# Tuning a minibinder against a bacterial carbohydrate-binding domain protein

The target was a carbohydrate-binding domain-containing protein from an Oscillospiraceae bacterium. Its binding site consisted mostly of loops and a short helical stretch, with exposed hydrophobic side chains beside acidic and basic ones.

Target sequence: MNITTTSLYNLTSAEVEFSACEDTVKIKVPDHDEGFGIIVKNNATTDGTVIIKGGNSVLAMGDMAVDVKKGSETLINLKDTGRFKNVHGEDAGYIVLNISGVTSSSIELFAFGL

Starting binder, 77 residues: SMRRQLLQLADDAAAIESRNELRQALDYLERIARENGYGFDRRTAERDLRRTIRERRRAPEPDLDAFADALQAIVQN

Co-folded model of the target and the binder:
Amino acid sequence: MNITTTSLYNLTSAEVEFSACEDTVKIKVPDHDEGFGIIVKNNATTDGTVIIKGGNSVLAMGDMAVDVKKGSETLINLKDTGRFKNVHGEDAGYIVLNISGVTSSSIELFAFGL
Amino acid sequence: SMRRQLLQLADDAAAIESRNELRQALDYLERIARENGYGFDRRTAERDLRRTIRERRRAPEPDLDAFADALQAIVQN
Repeated sequence: MNITTTSLYNLTSAEVEFSACEDTVKIKVPDHDEGFGIIVKNNATTDGTVIIKGGNSVLAMGDMAVDVKKGSETLINLKDTGRFKNVHGEDAGYIVLNISGVTSSSIELFAFGL
Repeated sequence: SMRRQLLQLADDAAAIESRNELRQALDYLERIARENGYGFDRRTAERDLRRTIRERRRAPEPDLDAFADALQAIVQN
């Protein structure tokens, strides 16, 4: 599943539009933004985990697991995009997320660049 | 080995786009310098790295050895 990033690079504001997740989510990394983040909404009755997969460049530092509490909205700062961005293969230019611990469709997400 | 690391970064440099990615690349070079016993002037290295990355992105068929040489000069300077 691919999710589009909303860029605020040239905007004062943008509407937040959540997308329901699948088990694997791919997010295109914006090329002009100084910041990058996601908002994760956990609509489940149990806690879950969002795993931001380490990328495949020399800048990669492995996966980052983020706990997302039941009924919460969690802001994840992904500013260090070199850590997570793939630079080779079919996922080049993308960050890959895995949803675990909950039914993936109970997790909604919104990706943005600054 | 240092040369292999620099060749890999030279190849990956086409994907370095943001200031945060540049900072991460600079941190990577500083680590290589430290591990191999070189000093590292971060201000000069940043200027030279920015130039090298721009040139790498503009080269659709890059000579990776030439870019790795440029990165090696940064590390050993």

In the starting model, binder residues Q8, L9 and Y28 gathered around target V58, with Y28 also covering target L59. Binder D12, on helix 1, hydrogen-bonded to the target's H88 and V58 backbone. The following loop and helix 2 met a more polar surface, formed by target D31, E34 and the segment from K79 to K85.

All structures and binding outcomes here were computational predictions, and none was measured. Each variant was built on and compared with the current lead, the best design up to that point.

## 1. A25K

The mutation A25K sharply reduced predicted binding. The binder's alanine, on helix 2, had only grazed target L59, and with lysine no reliable bound arrangement emerged. A long, charged side chain probably fitted poorly beside that hydrophobic residue. The starting design remained the current lead.

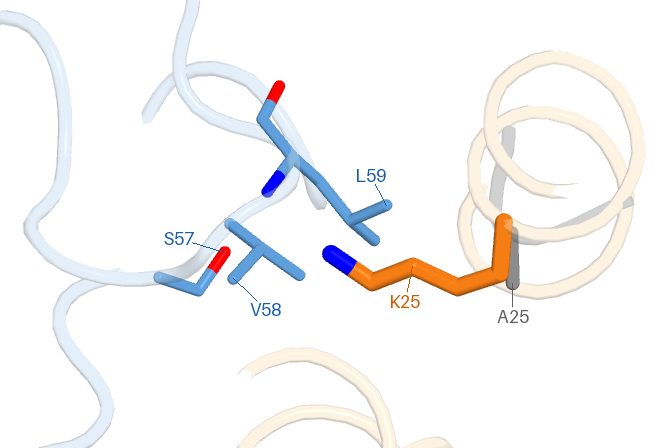
A25K is overlaid on the earlier pose near target S57, V58 and L59, with the old side chain gray, the new one orange and target residues blue. In every panel, a dashed line is a polar contact in that particular model; only those that persist from model to model count as bonds in the text.

## 2. Q8F

With Q8F, predicted binding was essentially unchanged. Glutamine and phenylalanine both rested against target V58 from helix 1. The ring found no additional partner, suggesting that extra hydrophobic surface offered little here, and the mutation was not kept.

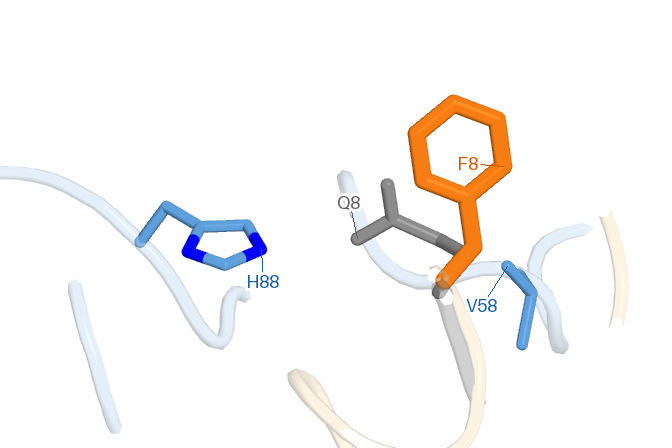
Q8F is shown beside target V58 and H88.

## 3. E17S

Predicted affinity also held about level with E17S. In the binder's loop, glutamate had formed a salt bridge with target K85 while lying close to the negatively charged D31. Serine hydrogen-bonded to K85 and the D31 backbone instead. Losing an attraction and a repulsion together may have balanced out, and the current lead kept E17.

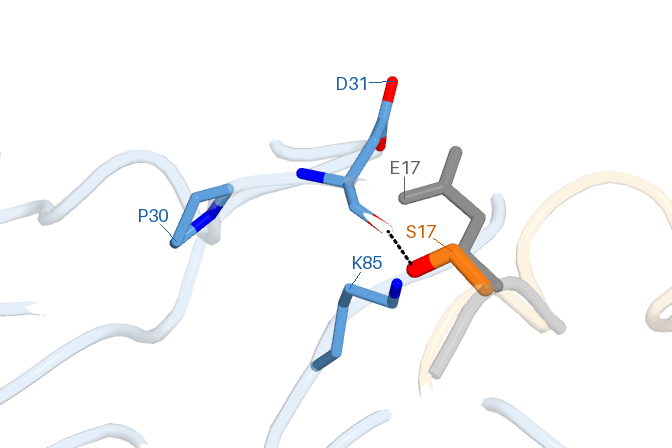
E17S is shown with target P30, D31 and K85.

## 4. L9K/D11S/E21F

Combining L9K/D11S/E21F made predicted affinity fall steeply. Binder L9 had leaned on target V58, D11 had skimmed target H88, and E21 had made a hydrogen bond to target T81 and a salt bridge to K85. The variant could not be placed with confidence. Charging a hydrophobic contact and removing a charge pair were both plausible causes.

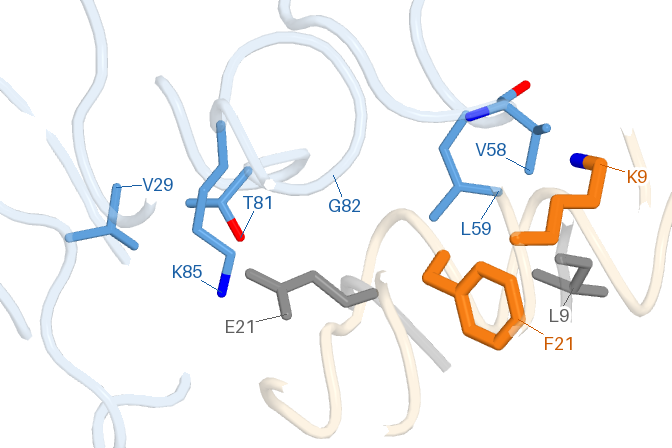
E21F and L9K are overlaid on the earlier pose near target V58, L59, T81 and K85.

## 5. Q8L/D11N/E21L

Predicted binding was greatly reduced by Q8L/D11N/E21L, and no dependable model of the complex resulted. Leucine at binder position 21 could not reproduce glutamate's polar bonds to target T81 and K85. That was a likely cost, although the accompanying changes beside target V58 and H88 could have contributed.

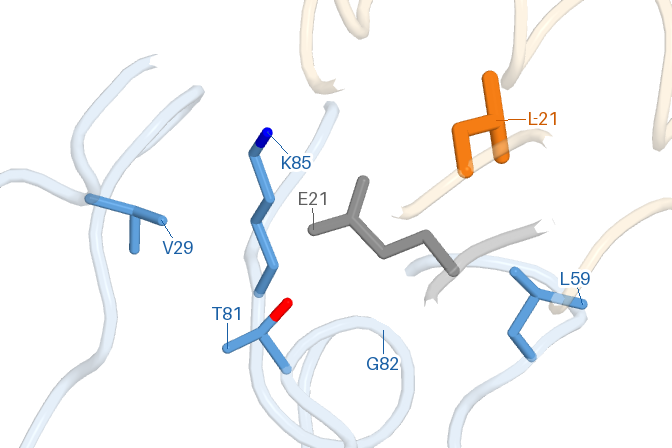
E21L is shown with target T81, G82 and K85.

## 6. Q24E/Q76A

With Q24E/Q76A, predicted affinity increased, and both mutations entered the current lead. On helix 2, binder Q24 had hydrogen-bonded to the backbone of target G82. Glutamate bonded to the backbones of both G82 and R83, although it gave up contact with target L59 and brought its charge near target D80.

A carboxylate is a good acceptor for backbone NH groups, which may have outweighed the repulsion. Position 76, on helix 4, had no consistent target contact before or after. Q24E was thus the likelier contributor, but it was not tested alone.

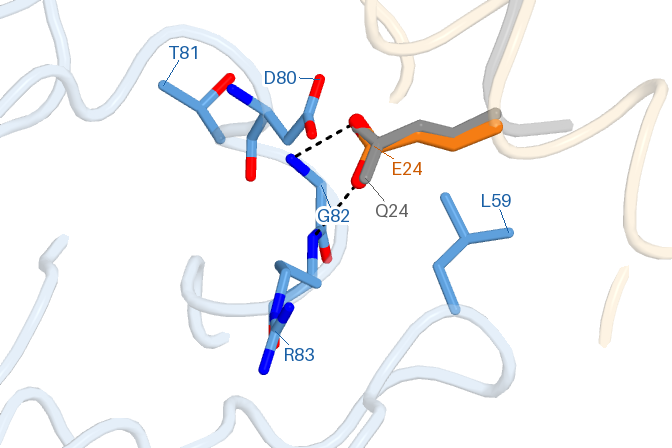
Q24E is shown among target L59, D80, G82 and R83.

## 7. L9D/E24R

The pair L9D/E24R caused a large decrease in predicted affinity and left the binder's placement uncertain. Aspartate put a charge where binder L9 had touched target V58. Arginine might have seemed a natural partner for target D80, but its side chain could not accept the hydrogen bonds that the G82 and R83 backbone offered. Either change could have been responsible.

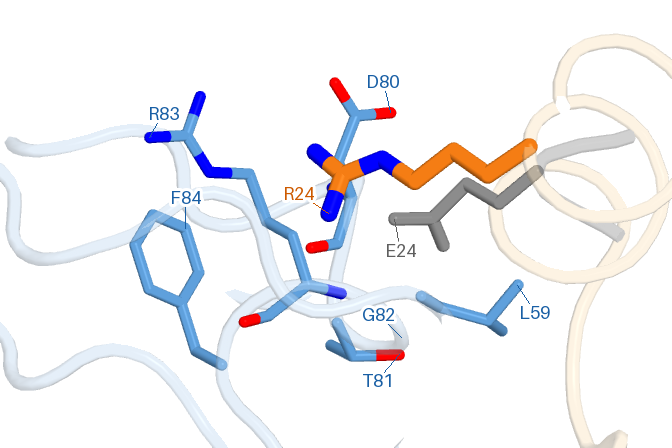
E24R is overlaid on the earlier pose beside target D80, G82 and R83.

## 8. Q8Y/A15I/Y28F

Predicted affinity fell with Q8Y/A15I/Y28F. Binder Y8 still touched target V58, and F28 still covered V58 and L59. On helix 1, I15 retained alanine's backbone hydrogen bond to target K85 and its contact with V87, but also pressed against K85. Binder E17 meanwhile lost its salt bridge to that lysine. The branched isoleucine may have crowded K85, though the mutations' effects were not separated.

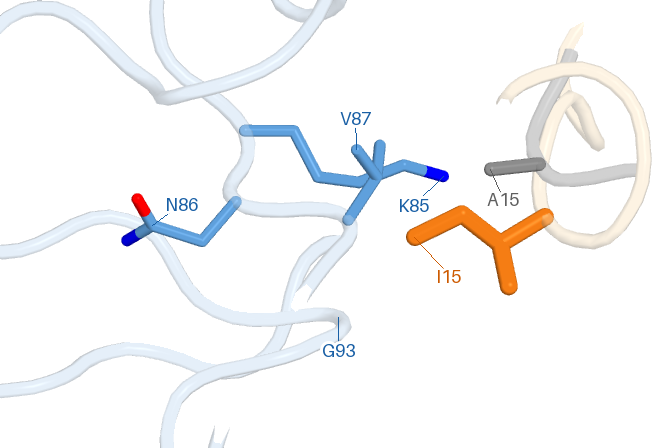
A15I is shown beside target K85, N86 and V87.

## 9. D12E

The single mutation D12E improved predicted binding and was carried forward. Aspartate had lain against target S57 and V87 while hydrogen-bonding to H88 and the V58 backbone. Glutamate preserved all of this, added a hydrogen bond to S57, and nestled against V58 and H88 too. Since the charge was the same, the gain probably came from reach: an extra methylene let the acid settle more fully between the target's loops.

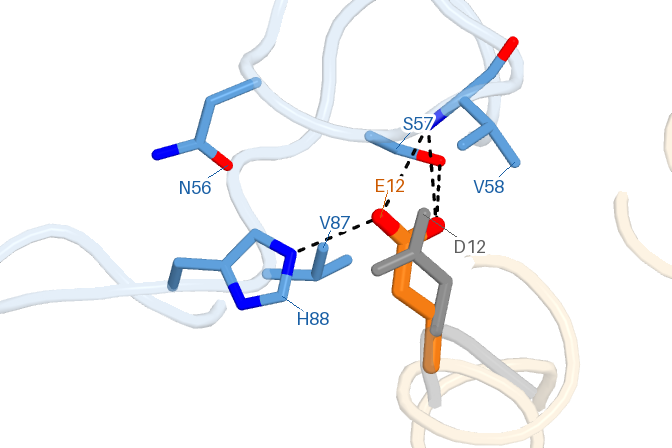
D12E is shown among target S57, V58, V87 and H88.

## 10. R19I/N20K

R19I/N20K brought a steep fall in predicted affinity. At the start of helix 2, binder R19 had lain against target E34 and bonded to it through its backbone, whereas isoleucine scarcely reached it. K20 touched target E34, K79 and T81 but lacked asparagine's hydrogen bond to the K79 backbone.

Binder R23 also lost its salt bridge to target D80, and binder E21 its packing against T81, suggesting that the disturbance spread along the helix.

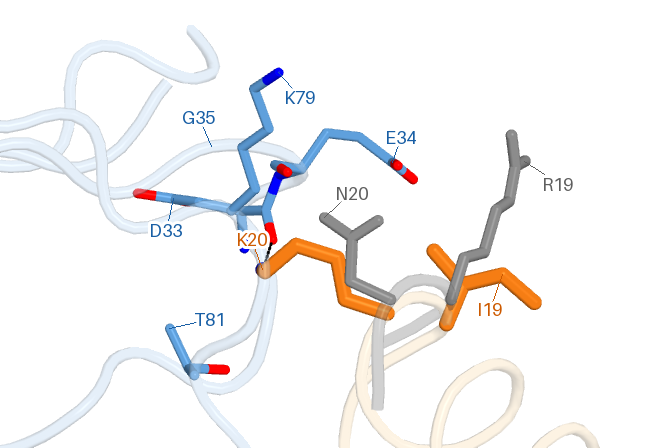
N20K and R19I are shown with target E34, K79 and T81.

## 11. A15I/E17D/E24S

For A15I/E17D/E24S, predicted binding was much reduced. Binder I15 lost the backbone hydrogen bond to target K85, and the shorter D17 lost the K85 salt bridge while staying near acidic target D31. S24 hydrogen-bonded to target D80 in place of the G82 and R83 backbone. Binder E12 also stopped packing against target H88. Several losses probably added up.

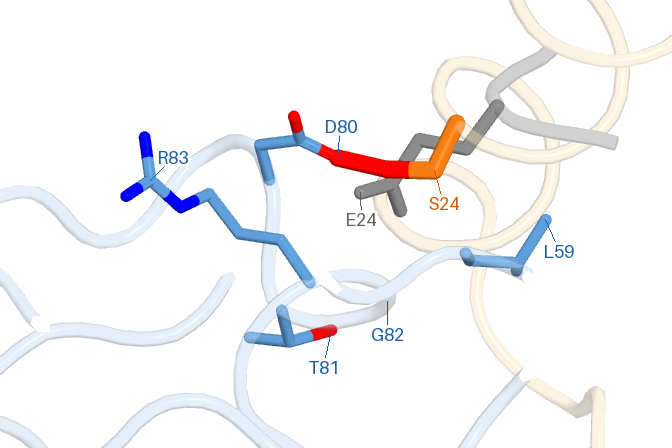
E24S is shown near target L59, D80, G82 and R83.

## 12. A15L/E24S/G39S

Predicted affinity decreased sharply with A15L/E24S/G39S, and no trustworthy pose was found. Serine was probably too short to replace binder E24 at the target's G82 and R83 backbone, while leucine added bulk near target K85 and V87. Binder G39 lay in a loop without stable target contact, though replacing it could have affected the fold.

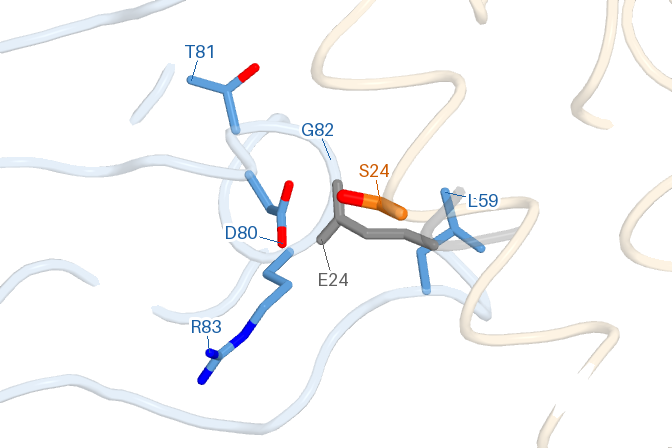
E24S is shown with target L59 and the D80 to R83 segment.

## 13. L9M/E12W/E24S

The variant L9M/E12W/E24S greatly reduced predicted binding, leaving no reliable contacts to inspect. Methionine kept binder position 9, the neighbor of target V58, hydrophobic. The other mutations removed the carboxylates that had bonded to the target backbone at V58 and at G82 and R83, which seemed the more probable explanation.

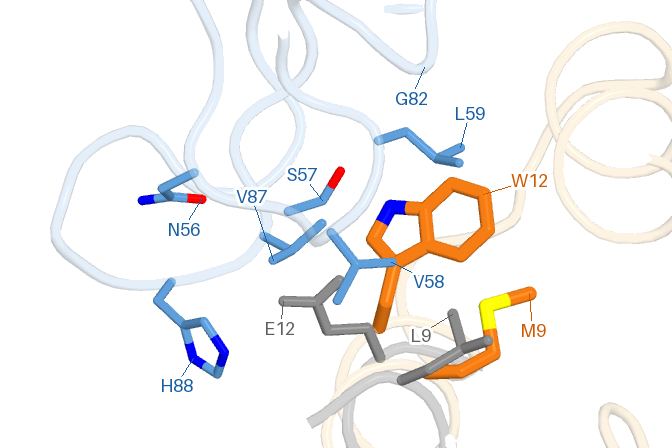
E12W and L9M are shown near target S57, V58, V87 and H88.

## 14. E12K/R19I

A large fall in predicted affinity followed E12K/R19I, and the complex could not be modelled convincingly. Lysine reversed the charge at binder position 12, presenting a hydrogen-bond donor where an acceptor had met target S57, V58 and H88. That mismatch was a plausible cause, as was replacing binder R19 beside target E34.

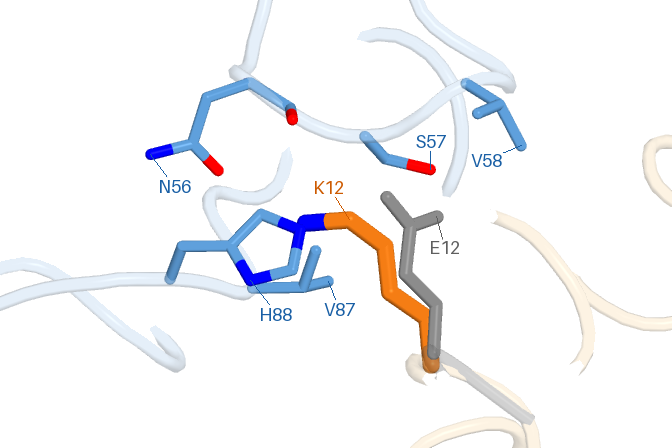
E12K is overlaid on the earlier pose among target S57, V58, V87 and H88.

## 15. E24A

On its own, E24A decreased predicted affinity substantially. Alanine still touched target G82, but the hydrogen bonds to the G82 and R83 backbone disappeared. Binder N20 let go of target K79, and binder R23 lost its salt bridge to target D80.

New contacts from binder N20 to target T81 and binder E21 to target K85 did not compensate. The glutamate apparently helped seat helix 2, a role worth more than relief from the like charge of D80.

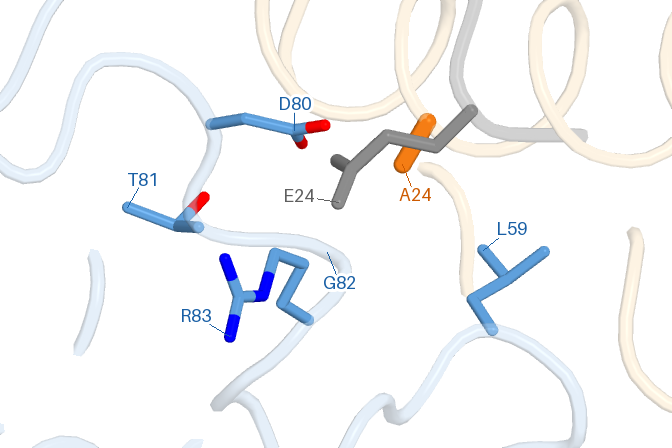
E24A is shown beside target D80, G82 and R83.

## 16. E17R/Y28F/I53V

Predicted affinity rose with E17R/Y28F/I53V, and this variant became the current lead. Binder R17 gave up glutamate's salt bridge and only brushed target D31 and K85. F28 covered target V58 and L59 as tyrosine had, and position 53, on helix 3, still made no lasting target contact.

Elsewhere, binder S18 settled against target E34, and binder A25 against target L59. A subtly closer fit may have helped, but contacts at the mutated positions did not explain the gain, and no single mutation could be credited.

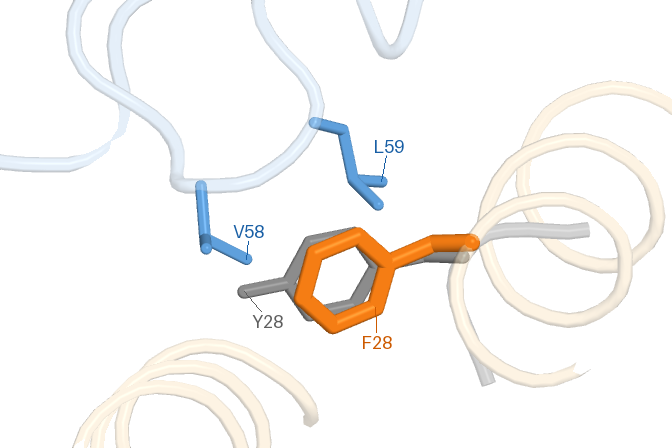
Y28F is shown against target V58 and L59.

## 17. D11V/E12W/R17Q

With D11V/E12W/R17Q, predicted binding was severely reduced and the bound arrangement became uncertain. Binder D11 and R17 had made only glancing contacts, whereas E12 had hydrogen-bonded to target S57, V58 and H88. Exchanging that acid for a bulky indole was the leading suspect, though the change was not isolated.

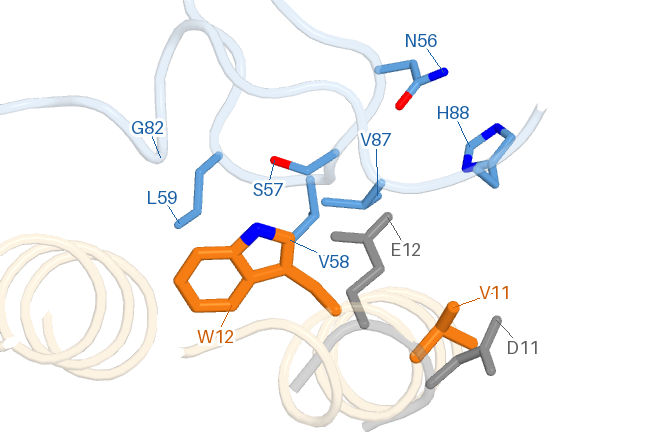
E12W and D11V are shown near target S57, V58, V87 and H88.

## 18. E21Q

E21Q alone made predicted affinity fall sharply. Binder E21 had rested on target T81, hydrogen-bonded to it and formed a salt bridge with K85. Glutamine made hydrogen bonds to target D33, T81 and K85 but carried no charge. Because the side chains are similar in size, the result pointed to the salt bridge, perhaps especially important once binder position 17 no longer supplied one.

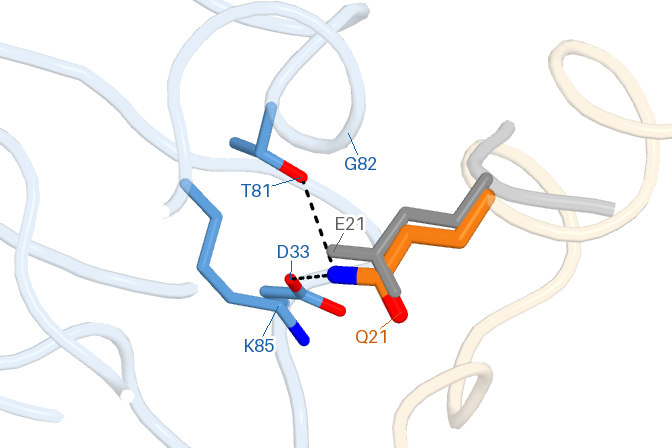
E21Q is shown with target D33, T81, G82 and K85.

## 19. E12D/E21R

Predicted affinity decreased greatly with E12D/E21R, which yielded no credible pose. Binder position 12 returned to the shorter acid, already less favored beside target S57 and H88. Arginine at position 21 put a positive charge where glutamate had paired with target K85, probably turning attraction into repulsion. The current lead was retained.

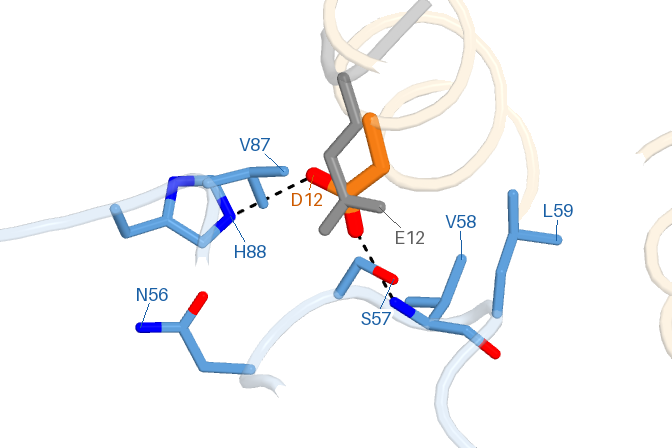
E12D is shown among target S57, V58, V87 and H88.

## The final design and what the target favored

The best design was variant 16, which carried D12E/E17R/Q24E/Y28F/I53V/Q76A relative to the start. Its predicted binding was greatly improved over the starting design, and its interface was modelled with confidence.

Final sequence: SMRRQLLQLADEAAAIRSRNELREALDFLERIARENGYGFDRRTAERDLRRTVRERRRAPEPDLDAFADALQAIVAN

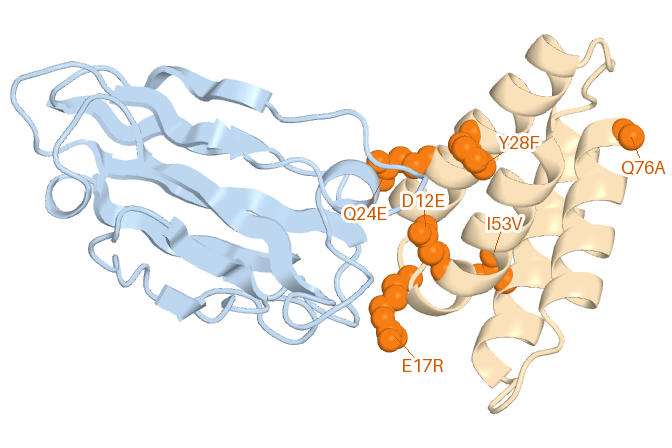
The final complex is shown with the target pale blue, the binder pale orange and side chains that differ from the start as orange spheres.

The predictions favored an interface carried by glutamates at binder positions 12, 21 and 24. Position 12 benefited from an acid long enough to engage target S57, H88 and the V58 backbone together. Position 21 appeared to need a negative charge facing target K85, since even glutamine was a poor substitute. Position 24 suited an acceptor that reached the target's G82 and R83 backbone, despite the nearby D80.

Around these, the favored design covered target V58 and L59 with nonpolar binder residues L9, A25 and F28, and kept a small A15 against target V87. Binder R19, N20 and R23 held helix 2 against target E34, K79 and D80, respectively. Positions 8 and 17 were more tolerant, each accepting a quite different side chain with little predicted change.

The predictions argued most directly against neutralizing position 21, trimming position 24 to alanine, or placing lysine at position 25. With less certainty, because the mutations came in combinations, they also disfavored charge at position 9, bulky or positive residues at 12, larger side chains at 15, and replacing R19 and N20 together.